# Fitting a nanobody to a glutaredoxin surface

A protein surface that mixes charged and aromatic side chains poses a chemical problem. A binder can gain by covering the rings, but every polar group it shields from water needs a new partner, and every charge it brings must suit its neighbours. The glutaredoxin domain-containing protein of Blepharisma stoltei presents such a surface, and the binder here is a 125-residue nanobody. All structures and binding effects below are predicted by computation, and none is an experimental finding.

Target sequence: MGCYCSGEDRHSDFHGCVNPFVQVVNDQIKEYDVIIYSKSKDEKSFEAKNLLRKYSIAFEYFELDKLNDDNQVHCVLVELTEKRHPPYIFINGKFWGGIVELQKGLESGEIKALLA

Starting nanobody: EVQLVESGGGLVQPGGSLRLSCAASGFTFSNADMAWFRQAPGKEREGVSGIVIKWGMTYYADSVKGRFTISSDNAKNTVYLQMNSLRPEDTAVYYCARADTIGGGDLIEEYFDYWGKGTLVTVSS

This is the structural model for those sequences.
Amino acid sequence: MGCYCSGEDRHSDFHGCVNPFVQVVNDQIKEYDVIIYSKSKDEKSFEAKNLLRKYSIAFEYFELDKLNDDNQVHCVLVELTEKRHPPYIFINGKFWGGIVELQKGLESGEIKALLA
Amino acid sequence: EVQLVESGGGLVQPGGSLRLSCAASGFTFSNADMAWFRQAPGKEREGVSGIVIKWGMTYYADSVKGRFTISSDNAKNTVYLQMNSLRPEDTAVYYCARADTIGGGDLIEEYFDYWGKGTLVTVSS
């Protein structure tokens, strides 16, 4: 029985439950300068990727709704970031935020400076 | 230099099973995004399943989810597609494809730069 992260009020803690993707997600965040966890039919996820392409910033991404993982990667991200909905954007190993935070950081030049 | 060789296709009855193999060479297998696509007669080629080898993360088209399983044997540089509960609409030429750049499990044909020649799967009574 896997770990679950539900928005339903019936969510119960699984004492001793270990999500098998915790280490994988943490390793991915460290591996790539920019990584997005996205959803394939989510407008904000699409906008985030296009914005990075507009600024010619290389990035890696994973489509949460396409993964065959019982939504467990998404669960790790919710716990790690306290953000419920994609996109989840990490830059240089740190959680940056979603589309709003990305846009601000690109417009200000802060993200380009961090990646230089 | 990059070579992708599919095998395992054939004729099978509805409800049957087949296992396809894709032997890969000419690149660093562990960094690849590998996928199976298929093209039925008179139709556009469509994505079936993908695997991000480095992370062991797998992806499936909705039409095959629960029936098909993609896997790899990294020591043999080989990707497999186990196809169960086959239906006549699964009849197609199945292609192995590789992307050097991780596409996040996107089964979009344009992301894949190398292709095998395909192996025919026919599901018919």

Residues are numbered sequentially along each chain, not by an antibody scheme. Mutations are always in the binder. Each mutant is made from, and compared with, the best design so far, called the reference.

At the start, the binder's CDR2 loop spans the target's helical residues D27, Q28 and E31, the aromatics Y32 and F62, and the stretch from K66 to N68. CDR3 runs alongside the target strand that carries E60 to E63.

## CDR2 across the helix and strand

Predicted binding of the target after W55->F deteriorates sharply. Binder W55 lies against target D27, Q28, E31, Y32 and F62, and forms a hydrogen bond to Y32. Phenylalanine keeps an aromatic ring, but is smaller and lacks the indole NH. The mutant cannot be placed reliably on the target, which suggests that the starting interface depends on the larger ring, its hydrogen bond or both. The reference is unchanged.

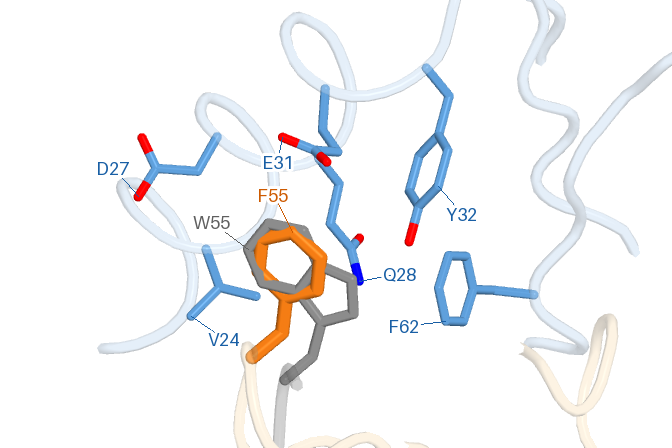
W55->F is shown with target V24, D27, Q28, E31, Y32 and F62, with the old side chain gray, the new one orange and target residues blue. Only one of the repeated predictions is pictured each time, with dashes for its possible hydrogen bonds; a bond that most other predictions lack is treated as absent in the text.

Introduced together into the reference, V52->H and Y59->I produce a predicted loss in binding. Binder V52 touches target F62, while Y59 rests against K66 and L67. Histidine puts a larger, polar ring beside the phenylalanine, and isoleucine replaces a broad ring with a shorter, branched chain. Either could disturb the fit, but with no dependable model of the complex their effects cannot be separated. Neither is kept.

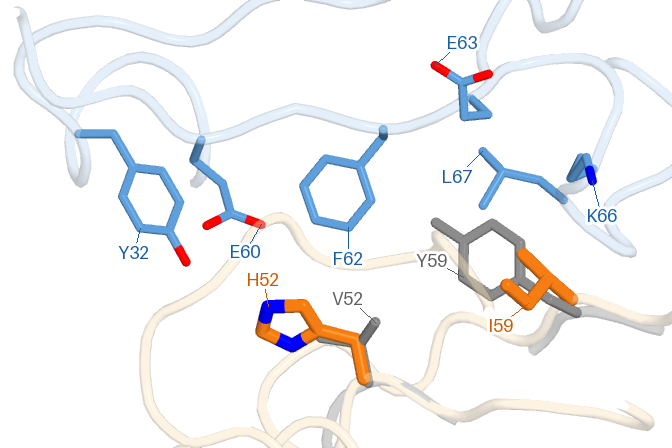
V52->H and Y59->I are shown with target Y32, E60, F62, E63, K66 and L67.

Combining W55->F with I102->P renders the binder far less potent at binding the target in the prediction, and the pair is dropped. Binder I102, in CDR3, contacts target E60. Proline would restrict the loop and remove a backbone NH beside the target strand. The bound arrangement is uncertain, however, and since W55->F alone already causes a large loss, this mutant says little about proline.

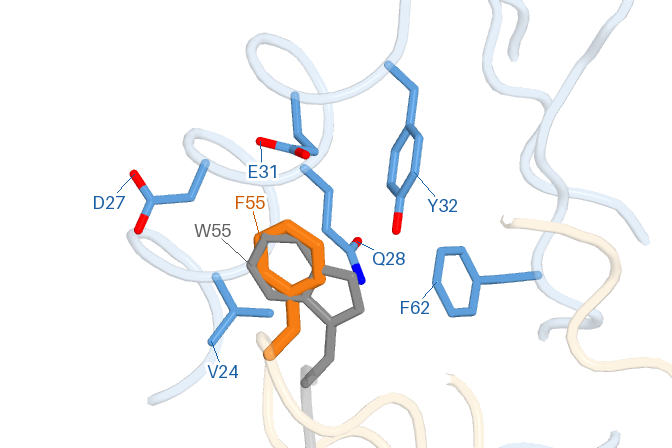
W55->F is shown with target V24, D27, Q28, E31, Y32 and F62.

After W55->V and M57->I, modelled binding again deteriorates greatly, and both are discarded. Valine can cover little of the surface that tryptophan spans. The flexible binder M57 reaches target F21, Q28, F62 and L67, and isoleucine, although also hydrophobic, branches close to the backbone and reaches less far. No trustworthy placement emerges, and the loss cannot be divided between the mutations.

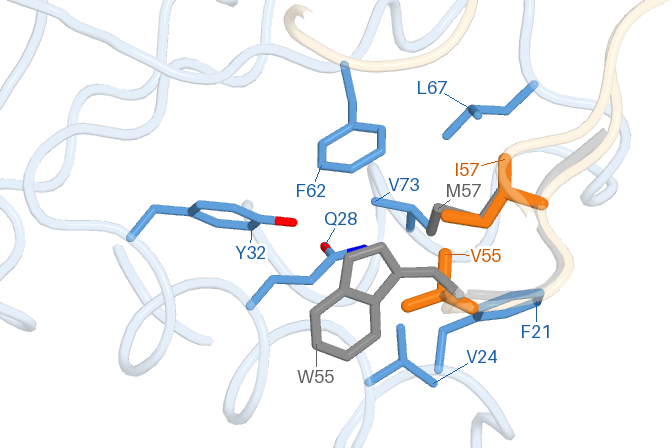
W55->V and M57->I, laid onto the reference pose, are shown with target F21, V24, Q28, Y32, F62, L67 and V73.

## CDR3 along the strand, and its neighbours

Introduced into the reference, G103->V produces a predicted gain in binding. Binder G103 meets target Y61 through a backbone hydrogen bond, whereas valine lays a side chain against that tyrosine. Neighbouring I102 also gains contact with target Y32 and F62 and a backbone hydrogen bond to E60, although binder K54 loses its close packing against E31. Valine favors an extended backbone, so it plausibly helps the loop settle along the strand while adding nonpolar contact. This mutant becomes the reference.

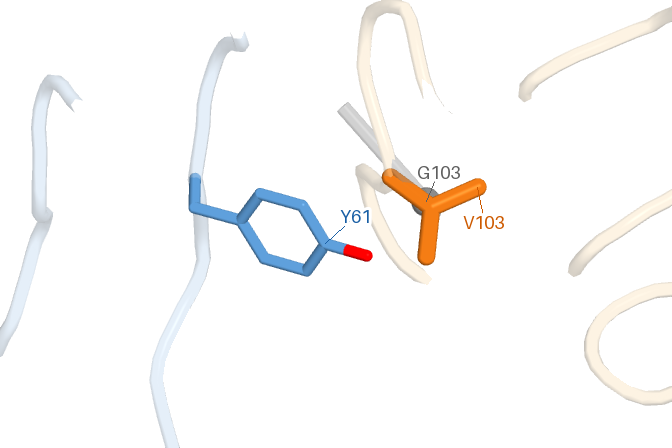
G103->V is shown with target Y61.

Together, Y59->Q and V103->R render the binder neither more nor less potent in the prediction. Glutamine only grazes target K66, which the tyrosine contacts more fully. Arginine still lies against target Y61, presumably because its long side chain can also cover a ring. Binder T101 gains contact with target E60, while I102 loses its backbone hydrogen bond to that residue. The mutations may be individually neutral or may offset each other. The reference keeps Y59 and V103.

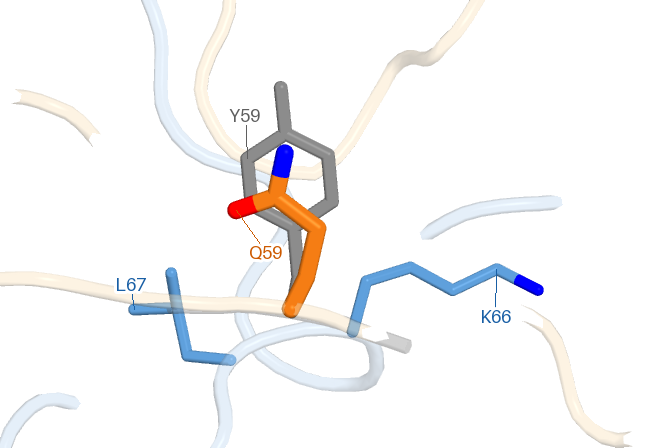
Y59->Q is shown with target K66 and L67.

When W55->F is made in the V103 background, predicted binding deteriorates sharply. The tryptophan here covers target D27, Q28, E31 and Y32 and retains its hydrogen bond to Y32, while the phenylalanine mutant has no well-defined position on the target. The gain from V103 is apparently too little to make up for the smaller ring, and W55 stays.

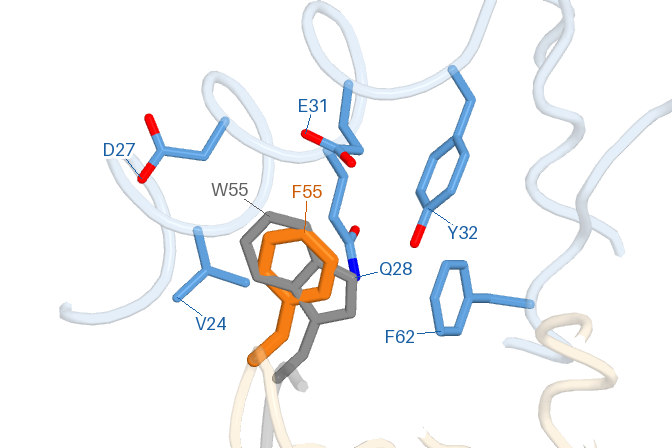
W55->F in the V103 background is shown with target V24, D27, Q28, E31, Y32 and F62.

Introduced as a pair, W55->F and T101->R produce a large computed loss in binding, and neither is retained. Binder T101 only brushes target E60. An arginine might in principle pair with that carboxylate, but the complex is too uncertain to show whether it does. It fails to rescue W55->F, and its own effect remains unknown.

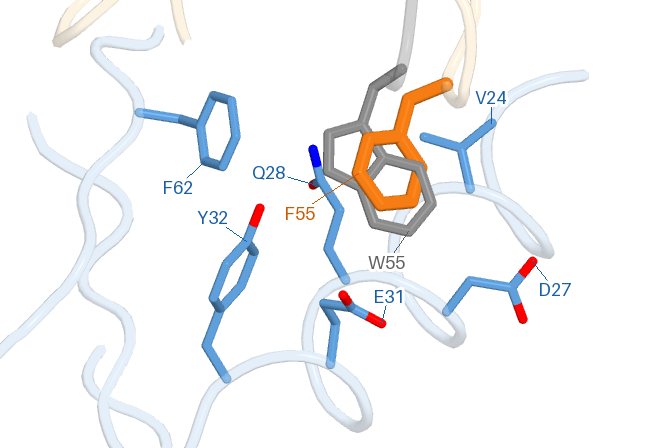
W55->F is shown with target V24, D27, Q28, E31, Y32 and F62.

D100->R renders the binder far more potent at binding the target, according to the prediction. Neither aspartate nor arginine at this CDR3 position makes a persistent contact with the target. The visible changes are at binder D106, which gains a salt bridge to target K49 and comes to rest against E63. Reversing the charge may suit a site bearing D27, E31, E60 and E63, or it may alter the loop's preferred shape. Both explanations are inferences, as the contacts do not settle the cause. R100 is carried forward alongside V103.

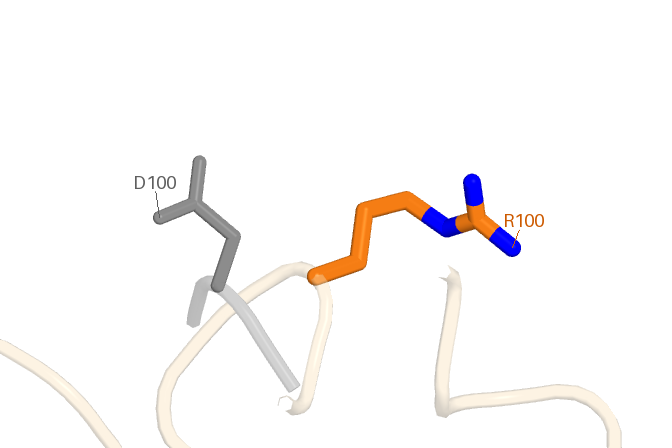
D100->R is shown with no target residue close enough to be drawn.

Predicted binding after D33->E and G104->A improves. Binder position 33, in CDR1, has no lasting target contact with either side chain. Alanine 104 keeps the glycine's backbone hydrogen bonds with target Y61 and E63 and adds contact with F62. In CDR2, K54 regains its packing against target E31, and W55 its contact with F62. Meanwhile, I102 loses its backbone hydrogen bond to E60, and D106 gives up its K49 salt bridge and its packing against E63.

A methyl group that meets a ring without disrupting backbone pairing is an attractive explanation, but no mutant separates G104->A from D33->E. Both enter the reference.

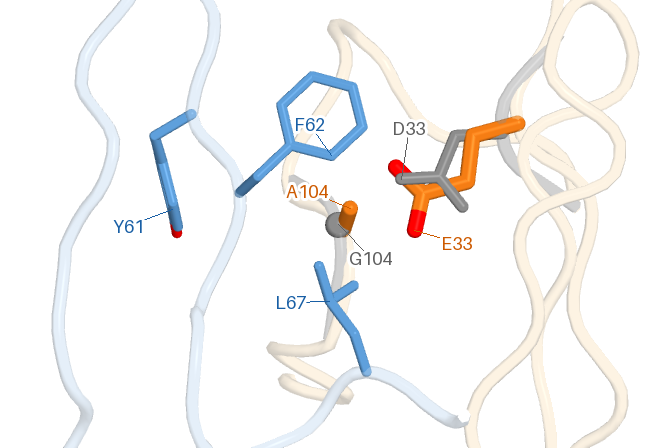
G104->A and D33->E are shown with target Y61, F62 and L67.

## Charged and polar positions around the aromatic patch

Introduced into this reference, K54->G produces a large predicted loss in binding. Binder K54 lies against target E31 and forms a salt bridge with it. Glycine removes both the charge and the hydrocarbon chain, and may also loosen CDR2 next to W55. The mutant finds no reliable binding position. Because this is a single mutation, it points directly to the importance of the lysine, which is retained.

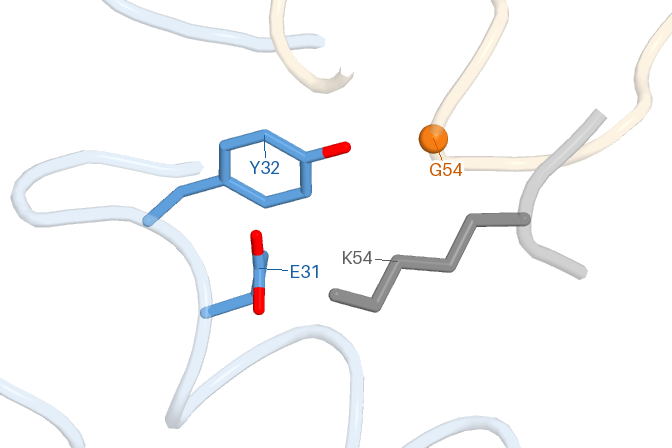
K54->G is shown with target E31 and Y32.

Y59->G with I102->E renders the binder much less potent in the model, and both are set aside. Binder Y59 now makes only glancing contact with target K66, L67 and N68. I102, by contrast, nestles against Y32, E60 and F62, and its backbone pairs with that of Y61. Glutamate would put a negative charge among aromatic rings and beside another carboxylate. That is a likely cost, but the mutant's placement is unresolved, and glycine at 59 could also destabilize the binder.

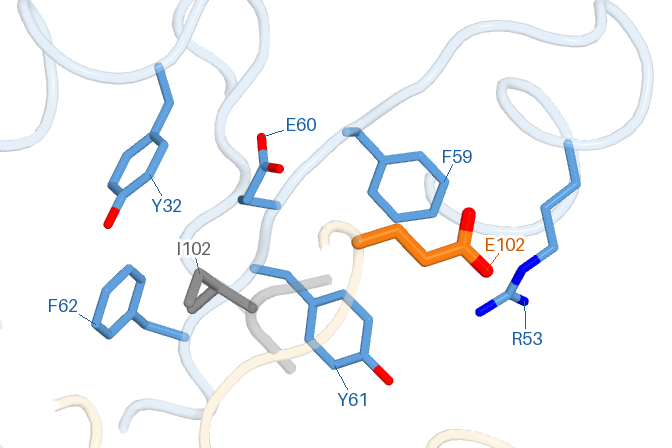
I102->E, laid onto the reference pose, is shown with target Y32, R53, F59, E60, Y61 and F62.

Computed binding after K54->Y and T58->N deteriorates greatly, leaving the reference as it is. Tyrosine supplies bulk but cannot form lysine's salt bridge to target E31. Binder T58 bonds to target N68 backbone to backbone, which asparagine could in principle also do, although it may change the local conformation. With no clear model of the complex, the lost charge is a plausible cause that is not isolated here.

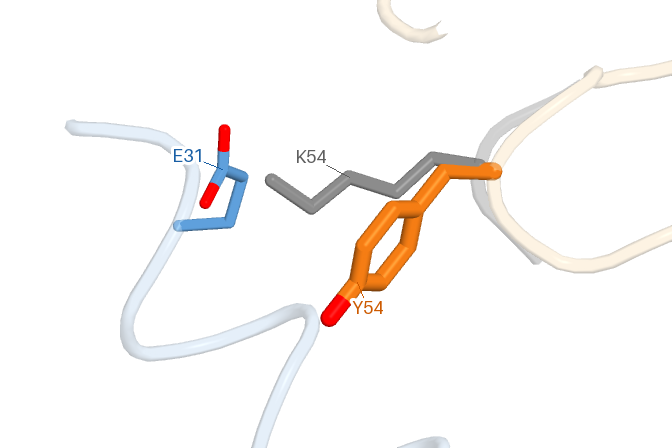
K54->Y, laid onto the reference pose, is shown with target E31.

Introduced together, K54->Y and D106->S likewise produce a large predicted loss and are not kept. Binder D106 contacts target Y61 and forms a hydrogen bond to it, but sits near the like charge of E63. Serine would relieve that repulsion at the risk of losing the bond. The bound geometry is again uncertain, and the effect of serine cannot be told apart from the change at 54. Every mutant lacking K54 has fared badly, consistent with a need for positive charge opposite E31.

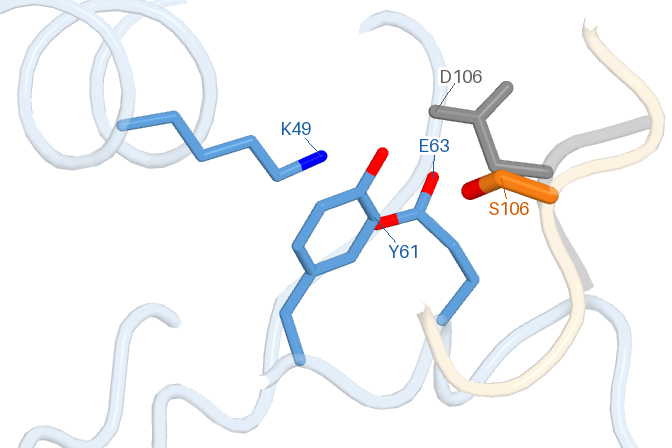
D106->S, laid onto the reference pose, is shown with target K49, Y61 and E63.

## The indole site and the CDR3 backbone

In the reference carrying E33, R100, V103 and A104, W55->F renders the binder neither more nor less potent in the prediction. Phenylalanine keeps contact with target D27, Q28, E31 and Y32, while losing the contact with F62 and the hydrogen bond to Y32. The mutation that is so costly in earlier backgrounds is now tolerated, perhaps because the rest of the interface holds the binder in place. The cost of a mutation can therefore depend on the sequence around it. With no gain from the exchange, W55 remains.

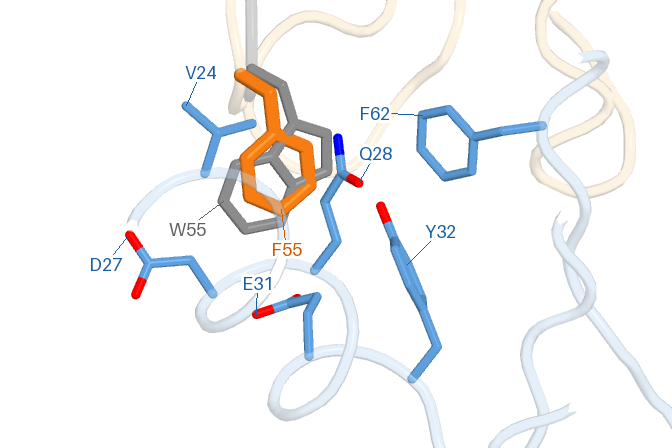
W55->F is shown in this background with target V24, D27, Q28, E31, Y32 and F62.

Predicted binding after G105->K deteriorates sharply, and the glycine is kept. Binder G105 makes only light contact with target E63 and K66. Lysine might pair with the former, but it could be repelled by the latter, crowd the interface or disfavor a backbone shape that glycine allows. No dependable complex is available to distinguish these possibilities. Added positive charge is evidently not helpful everywhere in CDR3.

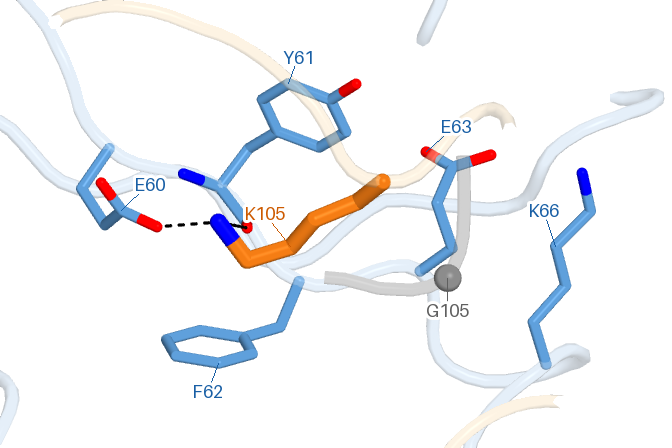
G105->K is shown with target E60, Y61, F62, E63 and K66.

## The assembled interface

The best design carries D33->E, D100->R, G103->V and G104->A. It is predicted to bind far better than the starting nanobody, and its interface is modelled with confidence.

Final nanobody: EVQLVESGGGLVQPGGSLRLSCAASGFTFSNAEMAWFRQAPGKEREGVSGIVIKWGMTYYADSVKGRFTISSDNAKNTVYLQMNSLRPEDTAVYYCARARTIVAGDLIEEYFDYWGKGTLVTVSS

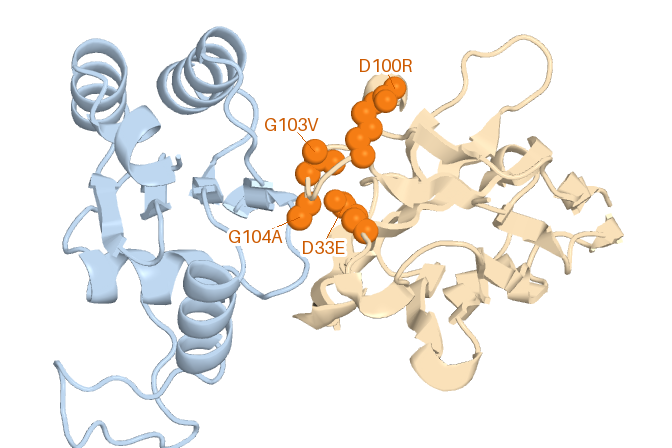
The whole final complex is shown with the target pale blue, the binder pale orange and the side chains that differ from the start as orange spheres.

The predictions favor a binder that covers the target's aromatic residues while pairing with the backbone of its strand. In CDR3, this means hydrophobic I102 against target Y32 and F62, a side chain at 103 that can lie on Y61, and a small residue at 104 that preserves the backbone bonds to Y61 and E63. Alanine serves at 104, although its gain is shared with D33->E. Binder D106 adds a hydrogen bond to Y61, and arginine is strongly favored over aspartate at 100 despite making no steady contact.

In CDR2, the predictions favor lysine at 54 opposite target E31 and an aromatic ring at 55 over the helix and Y32. Tryptophan is the safer choice, since phenylalanine is tolerated only in the most improved background. Binder V52 and M57 supply nonpolar contact with target F62, while the backbone of T58 and the framework residue Y60 meet N68.

The clearest changes to avoid are removing K54, shrinking W55 in an otherwise unimproved binder and replacing G105 with lysine. An acidic residue at 102 is also suspect, though the evidence comes only from a double mutant.